# Designing a minibinder against S-ribosylhomocysteine lyase

The target is S-ribosylhomocysteine lyase from Streptococcus equi subsp. equi: MPKEVIVESFELDHTIVKAPYVRLISEEFGPQGDVITNFDVRLVQPNQAAIETAGLHTIEHLLAKLIRQRIDGMIDCSPFGCRTGFHLIMWGKHSSTDIAKIITSSLEEIATSITWEDVPGTTIESCGNYKDHSLFAAKEWAQLILKQGISDDPFNRHVTS

The starting design is a helical minibinder of 77 residues: SRIEAARELKEEADVDEEEAQRAISEFSSAVEFYELTKDSGDVEPVFAMIDEVLPLIVRRVDEALAERAIELVDELR

Modelled complex:
């Protein structure tokens, strides 16, 4: 008999969310009590916009560094195929509020301080598509996202300062 | 054509290949960002970016992208 499969992302009604937001997708518990949390870091409104590949790629590389500088336990931050946000996977239990603050702070640094030399992994040796980057787009998206504010609630906008 | 005129007006640049590829990505992303956000009314950063990098890349971009870039420059002015 075929295995019945439920994919959490397909259970979300993308027409009722209000991006930008951070949403807790799941907590996974190991046999020793360890916890892995998965977050939906949604940066642009689904079905209305998508971050182009060069901007998305540069944001990915920057978040890999900037999140790790702000909190322990980052496993990975991977873009959605639809280019509207990222999965952020963490060791440990974390709140959407705390993650939203960390993403906000990271985007603030991108918008104000980051130079090309600060972008990690931009060489042919360190990146699988090293030509596909744009710091301009990363900064412009960061500014646009910050102007809207990052909510810790996907359905009812709640932006903490 | 407008593309041919732009290419004839641009001087050949002695540009590092990595710098040229980065400029192509930045240019392509600026065009896409403008198209995605043009109803916002904040076009000055896009215009400035396109003006800065266009001379570096006009000889290395395909015709469609170069034509879109020139149209955006004309529209922004």
């Amino acid at each position: 008999m075929p295995k019945e499969v439920i994919v959490e992302s397909f259970e979300l009604d993308h027409t009722i969310v209000k991006a930008p937001y951070v949403r807790l997708i799941s907590e996974e518990f190991g046999p020793q009590g360890d916890v892995i949390t998965n977050f939906d870091v949604r940066l642009v409104q689904p079905n209305q916009a998508a971050i182009e590949t060069a901007g998305l790629h540069t944001i990915e590389h920057l978040l890999a560094k900037l999140i790790r500088q702000r909190i322990d336990g980052m496993i990975d931050c991977s873009p959605f195929g639809c280019r509207t946000g990222f999965h952020l996977i963490m060791w440990g239990k974390h709140s959407s509020t705390d993650i939203a603050k960390i993403i906000t702070s990271s985007l603030e640094e991108i918008a104000t301080s980051i130079t090309w030399e600060d972008v990690p992994g931009t060489t042919i040796e360190s990146c699988g598509n090293y030509k596909d980057h744009s710091l301009f787009a990363a900064k412009e998206w960061a500014q646009l996202i910050l102007k809207q504010g990052i909510s810790d609630d996907p359905f009812n906008r709640h932006v903490t300062s | 054509s407008r593309i041919e005129a732009a290419r004839e007006l641009k001087e050949e640049a002695d540009v590092d290949e990595e710098e040229a590829q980065r400029a192509i990505s930045e240019f392509s992303s600026a065009v896409e960002f403008y198209e995605l956000t043009k109803d916002s009314g904040d076009v000055e950063p896009v215009f400035a970016m396109i003006d800065e990098v266009l001379p570096l890349i006009v000889r290395r971009v395909d015709e469609a992208l170069a034509e879109r870039a020139i149209e955006l420059v004309d529209e922004l002015r």

The site on the target combines loops and helices. Loops supply Ala49, Ala50, Glu52, Arg83 and the stretch from Tyr130 to Ser134. Helices supply Thr53 to Gly55, Trp116, Leu135 to Ala137, Glu140, Trp141, Leu144 and Lys147.

All structures and binding effects here are predictions rather than measurements, and they may be mistaken. Each design is made from the running best and compared with it. At first this is the starting design, which has no reliable placement on the target.

1. Ser29 to Phe, in the binder's second helix, is predicted to be deleterious. A small hydroxyl group gives way to a large aromatic ring, but neither version docks convincingly, so no contacts can explain the result. The starting design remains the running best.

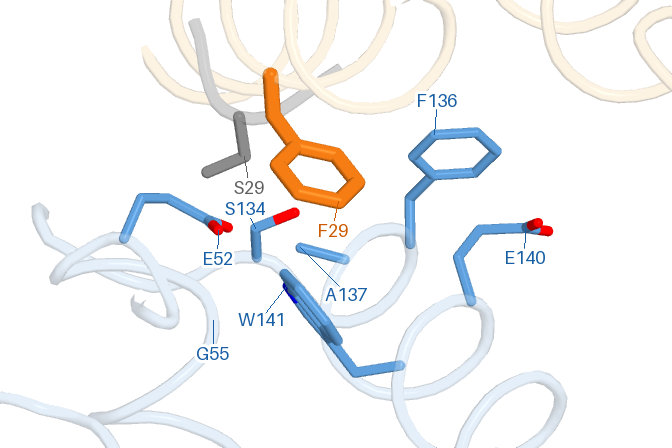
Ser29 to Phe, with the old side chain in gray, the new one in orange, and target residues including Glu52, Phe136 and Trp141 in blue. Dashes in these pictures mark polar contacts in a single prediction; only those that persist from model to model count as bonds in the text.

2. Arg22 to Lys, also in the second helix, is predicted to be deleterious. The positive charge stays while the broad guanidinium group becomes an amine. With the binder's placement still uncertain, the cause is unclear, and Arg22 is retained.

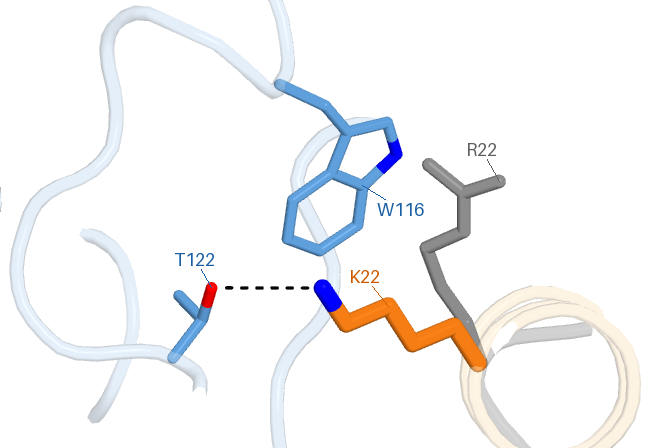
Arg22 to Lys, with target Trp116 and Thr122.

3. Met49 to Lys, in the third helix, is predicted to be strongly beneficial. The binder now takes a defined position, with Lys49 against target Phe136. Lysine can lay its hydrocarbon stem on an aromatic ring while leaving its charged tip in water, which may suit this position better than uncharged methionine does. This design becomes the running best.

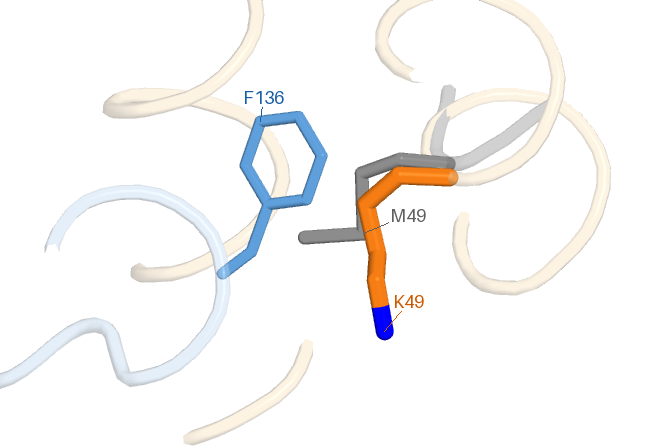
Met49 to Lys, with target Phe136.

4. Asp16 to Glu in a loop and Ser25 to Leu in the second helix are together predicted to be strongly deleterious. Position 16 loses its glancing contact with target Lys131. Ser25 hydrogen bonds to the backbone of target His133, which a leucine side chain cannot do, and Leu25 rests against target Lys131 instead. Binder Lys10 also loses its salt bridge to target Asp132, and binder Glu26 its hold on target Phe136. The bulkier leucine may displace the helix, though the changes are not tested separately. Neither is kept.

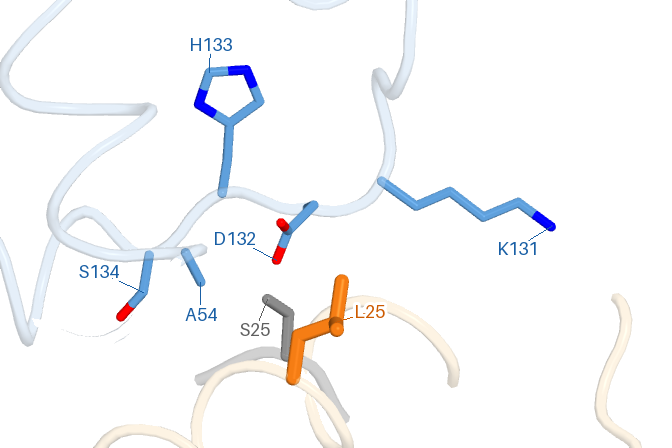
Ser25 to Leu, with target Ala54 and Lys131 through Ser134.

5. This design combines Lys10 to Asp in the first helix with Glu26 to Val in the second, and the predicted effect is strongly deleterious. In the running best, Lys10 pairs with target Asp132, while Glu26 lies against target Ser134 and Phe136 and hydrogen bonds to that serine and the backbone of target Leu135 and Phe136. After the changes, the binder has no dependable placement. Aspartate could repel target Asp132, and valine cannot make those hydrogen bonds, so either may be responsible. Both are dropped.

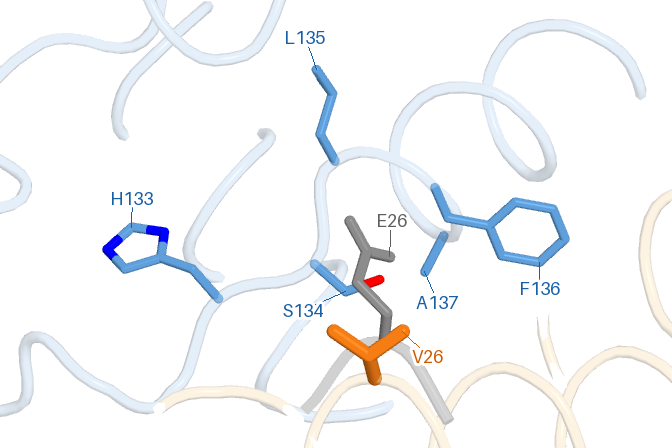
Glu26 to Val, with target His133 through Ala137.

6. Leu36 to Gln, in the second helix, is predicted to be deleterious. Both side chains touch target Trp141, and the glutamine amide adds a hydrogen bond to the backbone of target Ala50. Elsewhere, binder Arg7 moves away from the similarly charged target Arg83, and Lys10 loses its salt bridge to target Asp132. That loss may outweigh the local gain. The running best is unchanged.

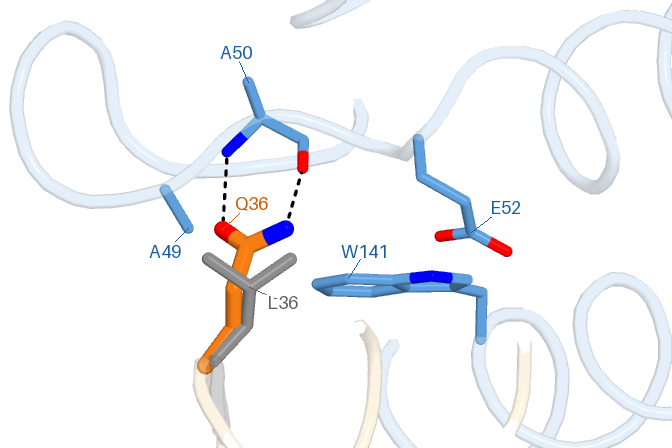
Leu36 to Gln, with target Ala49, Ala50, Glu52 and Trp141.

7. For Ile24 to Met, in the second helix, the prediction is strongly deleterious. Neither residue makes lasting contact with the target, yet binder Arg7, Lys10 and Thr37 part from target Arg83, Asp132 and Trp141, respectively. Perhaps the branched isoleucine supports the binder's own helix packing in a way that flexible methionine does not. Ile24 stays.

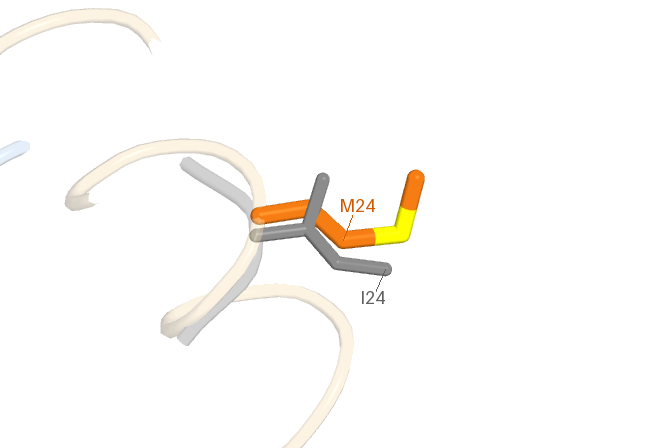
Ile24 to Met, with no target residue near enough to draw.

8. Phe33 to Ile in the second helix, paired with Lys49 to Arg in the third, is predicted to be deleterious. Ile33 keeps the phenylalanine's contacts with target Glu140 and Trp141 and also reaches target Phe136, which position 49 still touches. Binder Arg22 now meets target Lys131, and Ser25 switches its hydrogen bond from the target's His133 backbone to Asp132. Arg7 leaves target Arg83, and the Lys10 salt bridge disappears. The new contacts apparently fail to make up for those lost, and both changes are discarded.

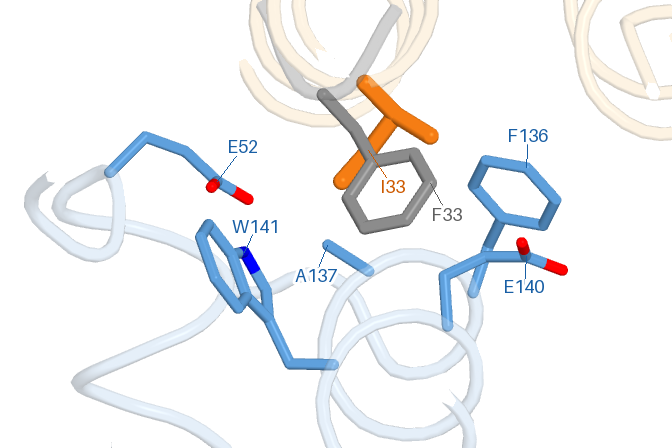
Phe33 to Ile, with target residues including Phe136, Glu140 and Trp141.

9. Arg7 to Glu in the first helix and Phe33 to Tyr in the second are jointly predicted to be strongly deleterious. Arg7 sits near target Arg83, so reversing its charge looks attractive, but the binder no longer docks reliably. The tyrosine hydroxyl may fit poorly where Phe33 meets target Glu140 and Trp141, or Glu7 may disturb an already acidic binder. The pair leaves this unresolved and is not kept.

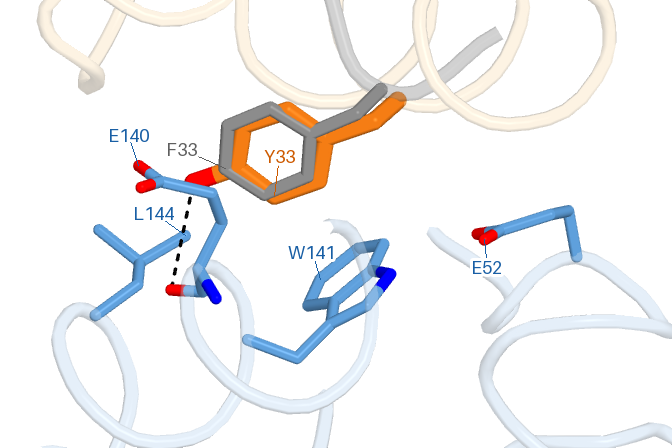
Phe33 to Tyr, with target Glu52, Glu140, Trp141 and Leu144.

10. Ser25 to Asn and Tyr34 to Leu, both in the second helix, have a deleterious predicted effect. Asn25 keeps the hydrogen bond to the target backbone at His133 and adds another at Lys131, while position 34 has no stable target contact in either form. Binder Val46 reaches target Phe136, but Glu26 loses its hydrogen bond to target Ser134, and Arg7 and Lys10 separate from target Arg83 and Asp132. A small shift of the binder may cost more than the added bond returns. The running best stands.

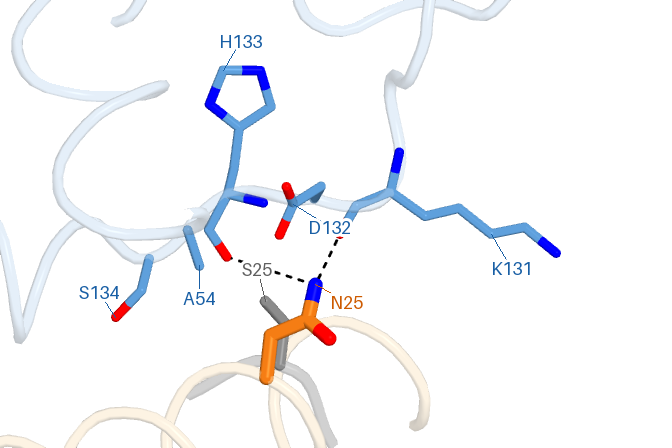
Ser25 to Asn, with target residues including Lys131, His133 and Ser134.

11. Ala30 to Phe in the second helix, together with Pro45 to Thr in the third, is predicted to be strongly deleterious. Ala30 sits against target Phe136 and Pro45 against target Glu140, whereas the new design finds no settled position. A ring probably crowds the space that a methyl group fills, although replacing proline could also reshape the third helix. Neither change goes forward.

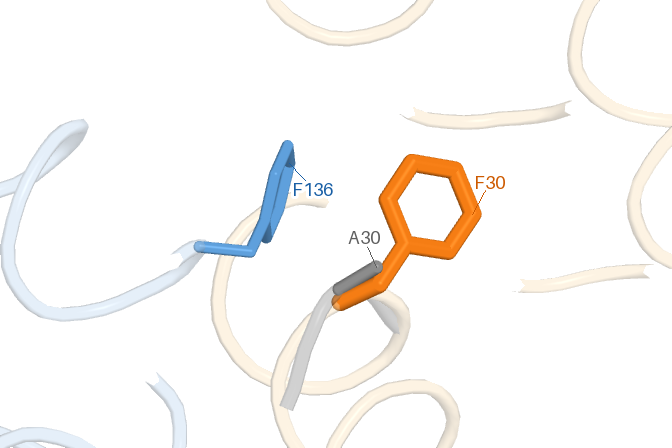
Ala30 to Phe, with target Phe136.

12. Leu36 to Gln in the second helix, combined with Leu56 to Glu in the third, is predicted to be beneficial. Gln36 keeps the contact with target Trp141, touches target Ala49 and hydrogen bonds to the backbone of target Ala50. Binder Glu26 loses its bond to the backbone of target Leu135, but this time the Lys10 salt bridge survives. Comparison with design 6 points to Glu56 as the difference, at least alongside Gln36. Position 56 makes no persistent target contact before or after, so its effect is presumably indirect. Both changes enter the running best.

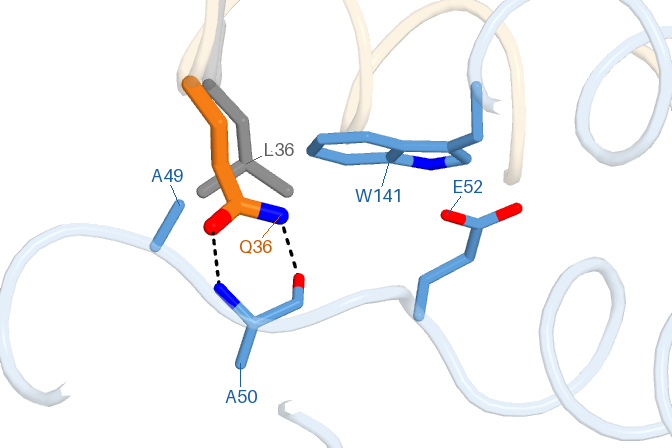
Leu36 to Gln, shown beside target Ala49, Ala50, Glu52 and Trp141.

13. Gln21 to Asp, in the second helix, is predicted to be neutral. Both residues lie against target Lys131, and aspartate adds a salt bridge to it. The attraction may only just repay the cost of taking water away from the charges. Gln21 is retained.

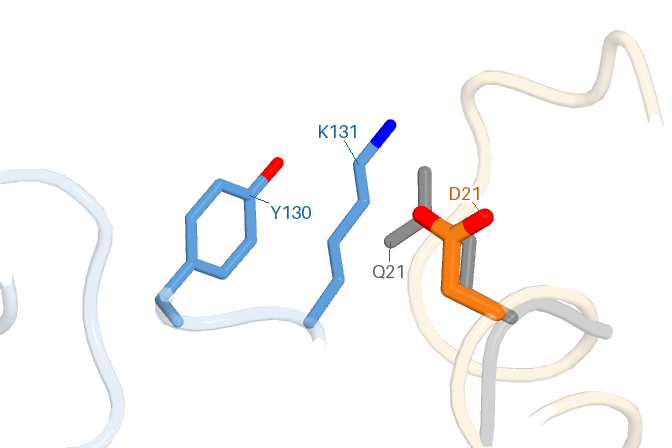
Gln21 to Asp, with target Tyr130 and Lys131.

14. In the loop after the first helix, Val15 to Leu is predicted to be deleterious. Valine has no regular target contact, while Leu15 hydrogen bonds through its own backbone to target Lys131. That gain does not explain the outcome, though the longer side chain might disturb the loop. Val15 stays.

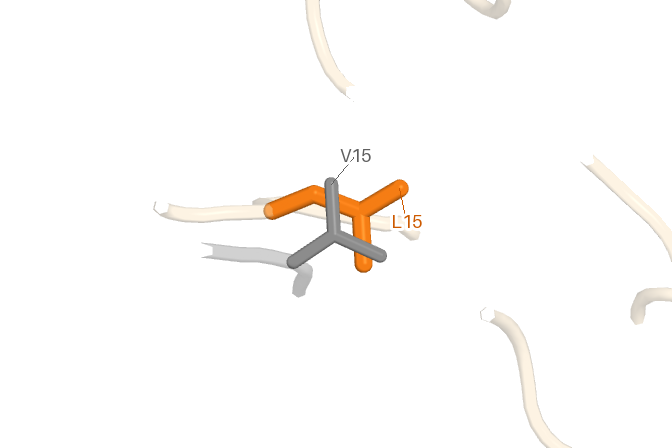
Val15 to Leu, with no target residue close enough to show.

15. Phe33 to Asn, in the second helix, is predicted to be strongly deleterious. The ring that rests against target Glu140 and Trp141 becomes a small polar amide, and the binder loses its defined placement. Because this change is made alone, it suggests that nonpolar bulk here anchors the interface. The running best keeps Phe33.

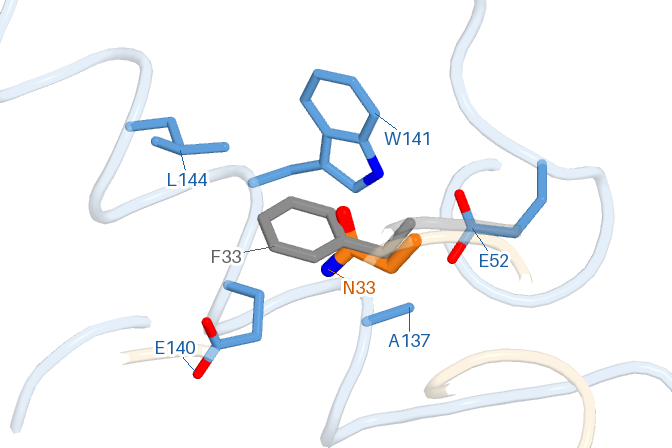
Phe33 to Asn, with target residues including Glu140, Trp141 and Leu144.

16. Gly41 to Val, in the loop between the second and third helices, is predicted to be beneficial. Glycine makes no sustained target contact, whereas valine reaches target Leu144. Pairing these aliphatic side chains probably extends the hydrophobic interface, and valine may also stiffen the loop. This design becomes the running best.

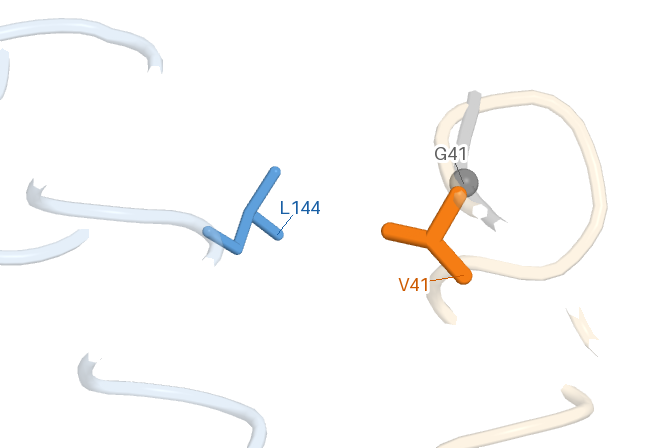
Gly41 to Val, with target Leu144.

17. For Gln21 to Met, in the second helix, the predicted effect is deleterious. Both side chains touch target Lys131, so the contacts offer no explanation. Since glutamine and aspartate fare alike, the position may prefer a polar group near the lysine's charge. The change is dropped.

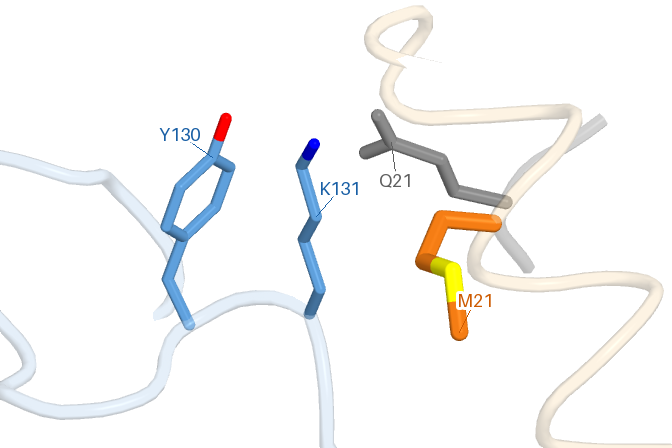
Gln21 to Met, with target Tyr130 and Lys131.

The best design overall is design 16, which carries Leu36 to Gln, Gly41 to Val, Met49 to Lys and Leu56 to Glu. Together these changes are predicted to be strongly beneficial relative to the start, and the interface is modelled with confidence.

Its sequence is: SRIEAARELKEEADVDEEEAQRAISEFSSAVEFYEQTKDSVDVEPVFAKIDEVLPEIVRRVDEALAERAIELVDELR

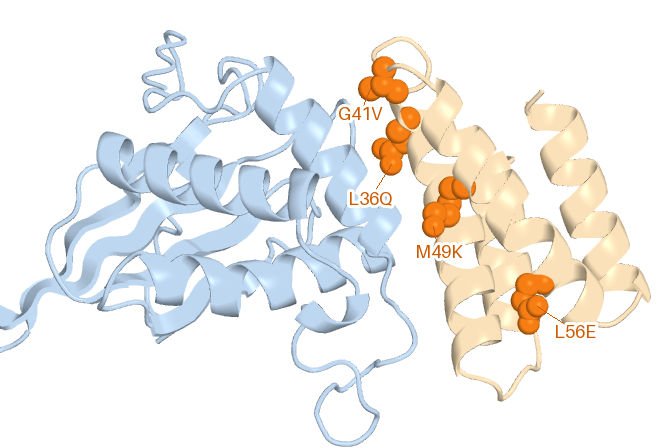
The final complex, with the target in pale blue, the binder in pale orange and side chains that differ from the start as orange spheres.

Against this target, the predictions favor a binder that covers the hydrophobic surface of target Phe136, Trp141 and Leu144. Binder Lys49, the small Ala30 and Val46 gather around target Phe136. Binder Phe33 lays its ring against target Glu140 and Trp141, Thr37 spans target Trp141 and Leu144, and Val41 adds an aliphatic contact with that leucine. Single changes give the clearest support for lysine at 49, phenylalanine at 33 and valine at 41.

Along the target's loops, the predictions favor polar side chains. Binder Ser25 bonds to the backbone of target His133, Glu26 to target Ser134 and the adjoining Phe136 backbone, and Ser29 to target Glu52, while Lys10 pairs with target Asp132. Binder position 21 accepts glutamine or aspartate. Gln36 bonds to the backbone of target Ala50, but is favored only in the company of binder Glu56.

The predictions argue against a small polar residue at binder position 33 and, less certainly because the changes come in pairs, against added bulk at 25 or 30 and removal of the original charges at 10 and 26. They also favor keeping Ile24 and Val15, even though neither holds the target directly. An added hydrogen bond or salt bridge does not by itself ensure better predicted binding, particularly when established contacts are lost along the way.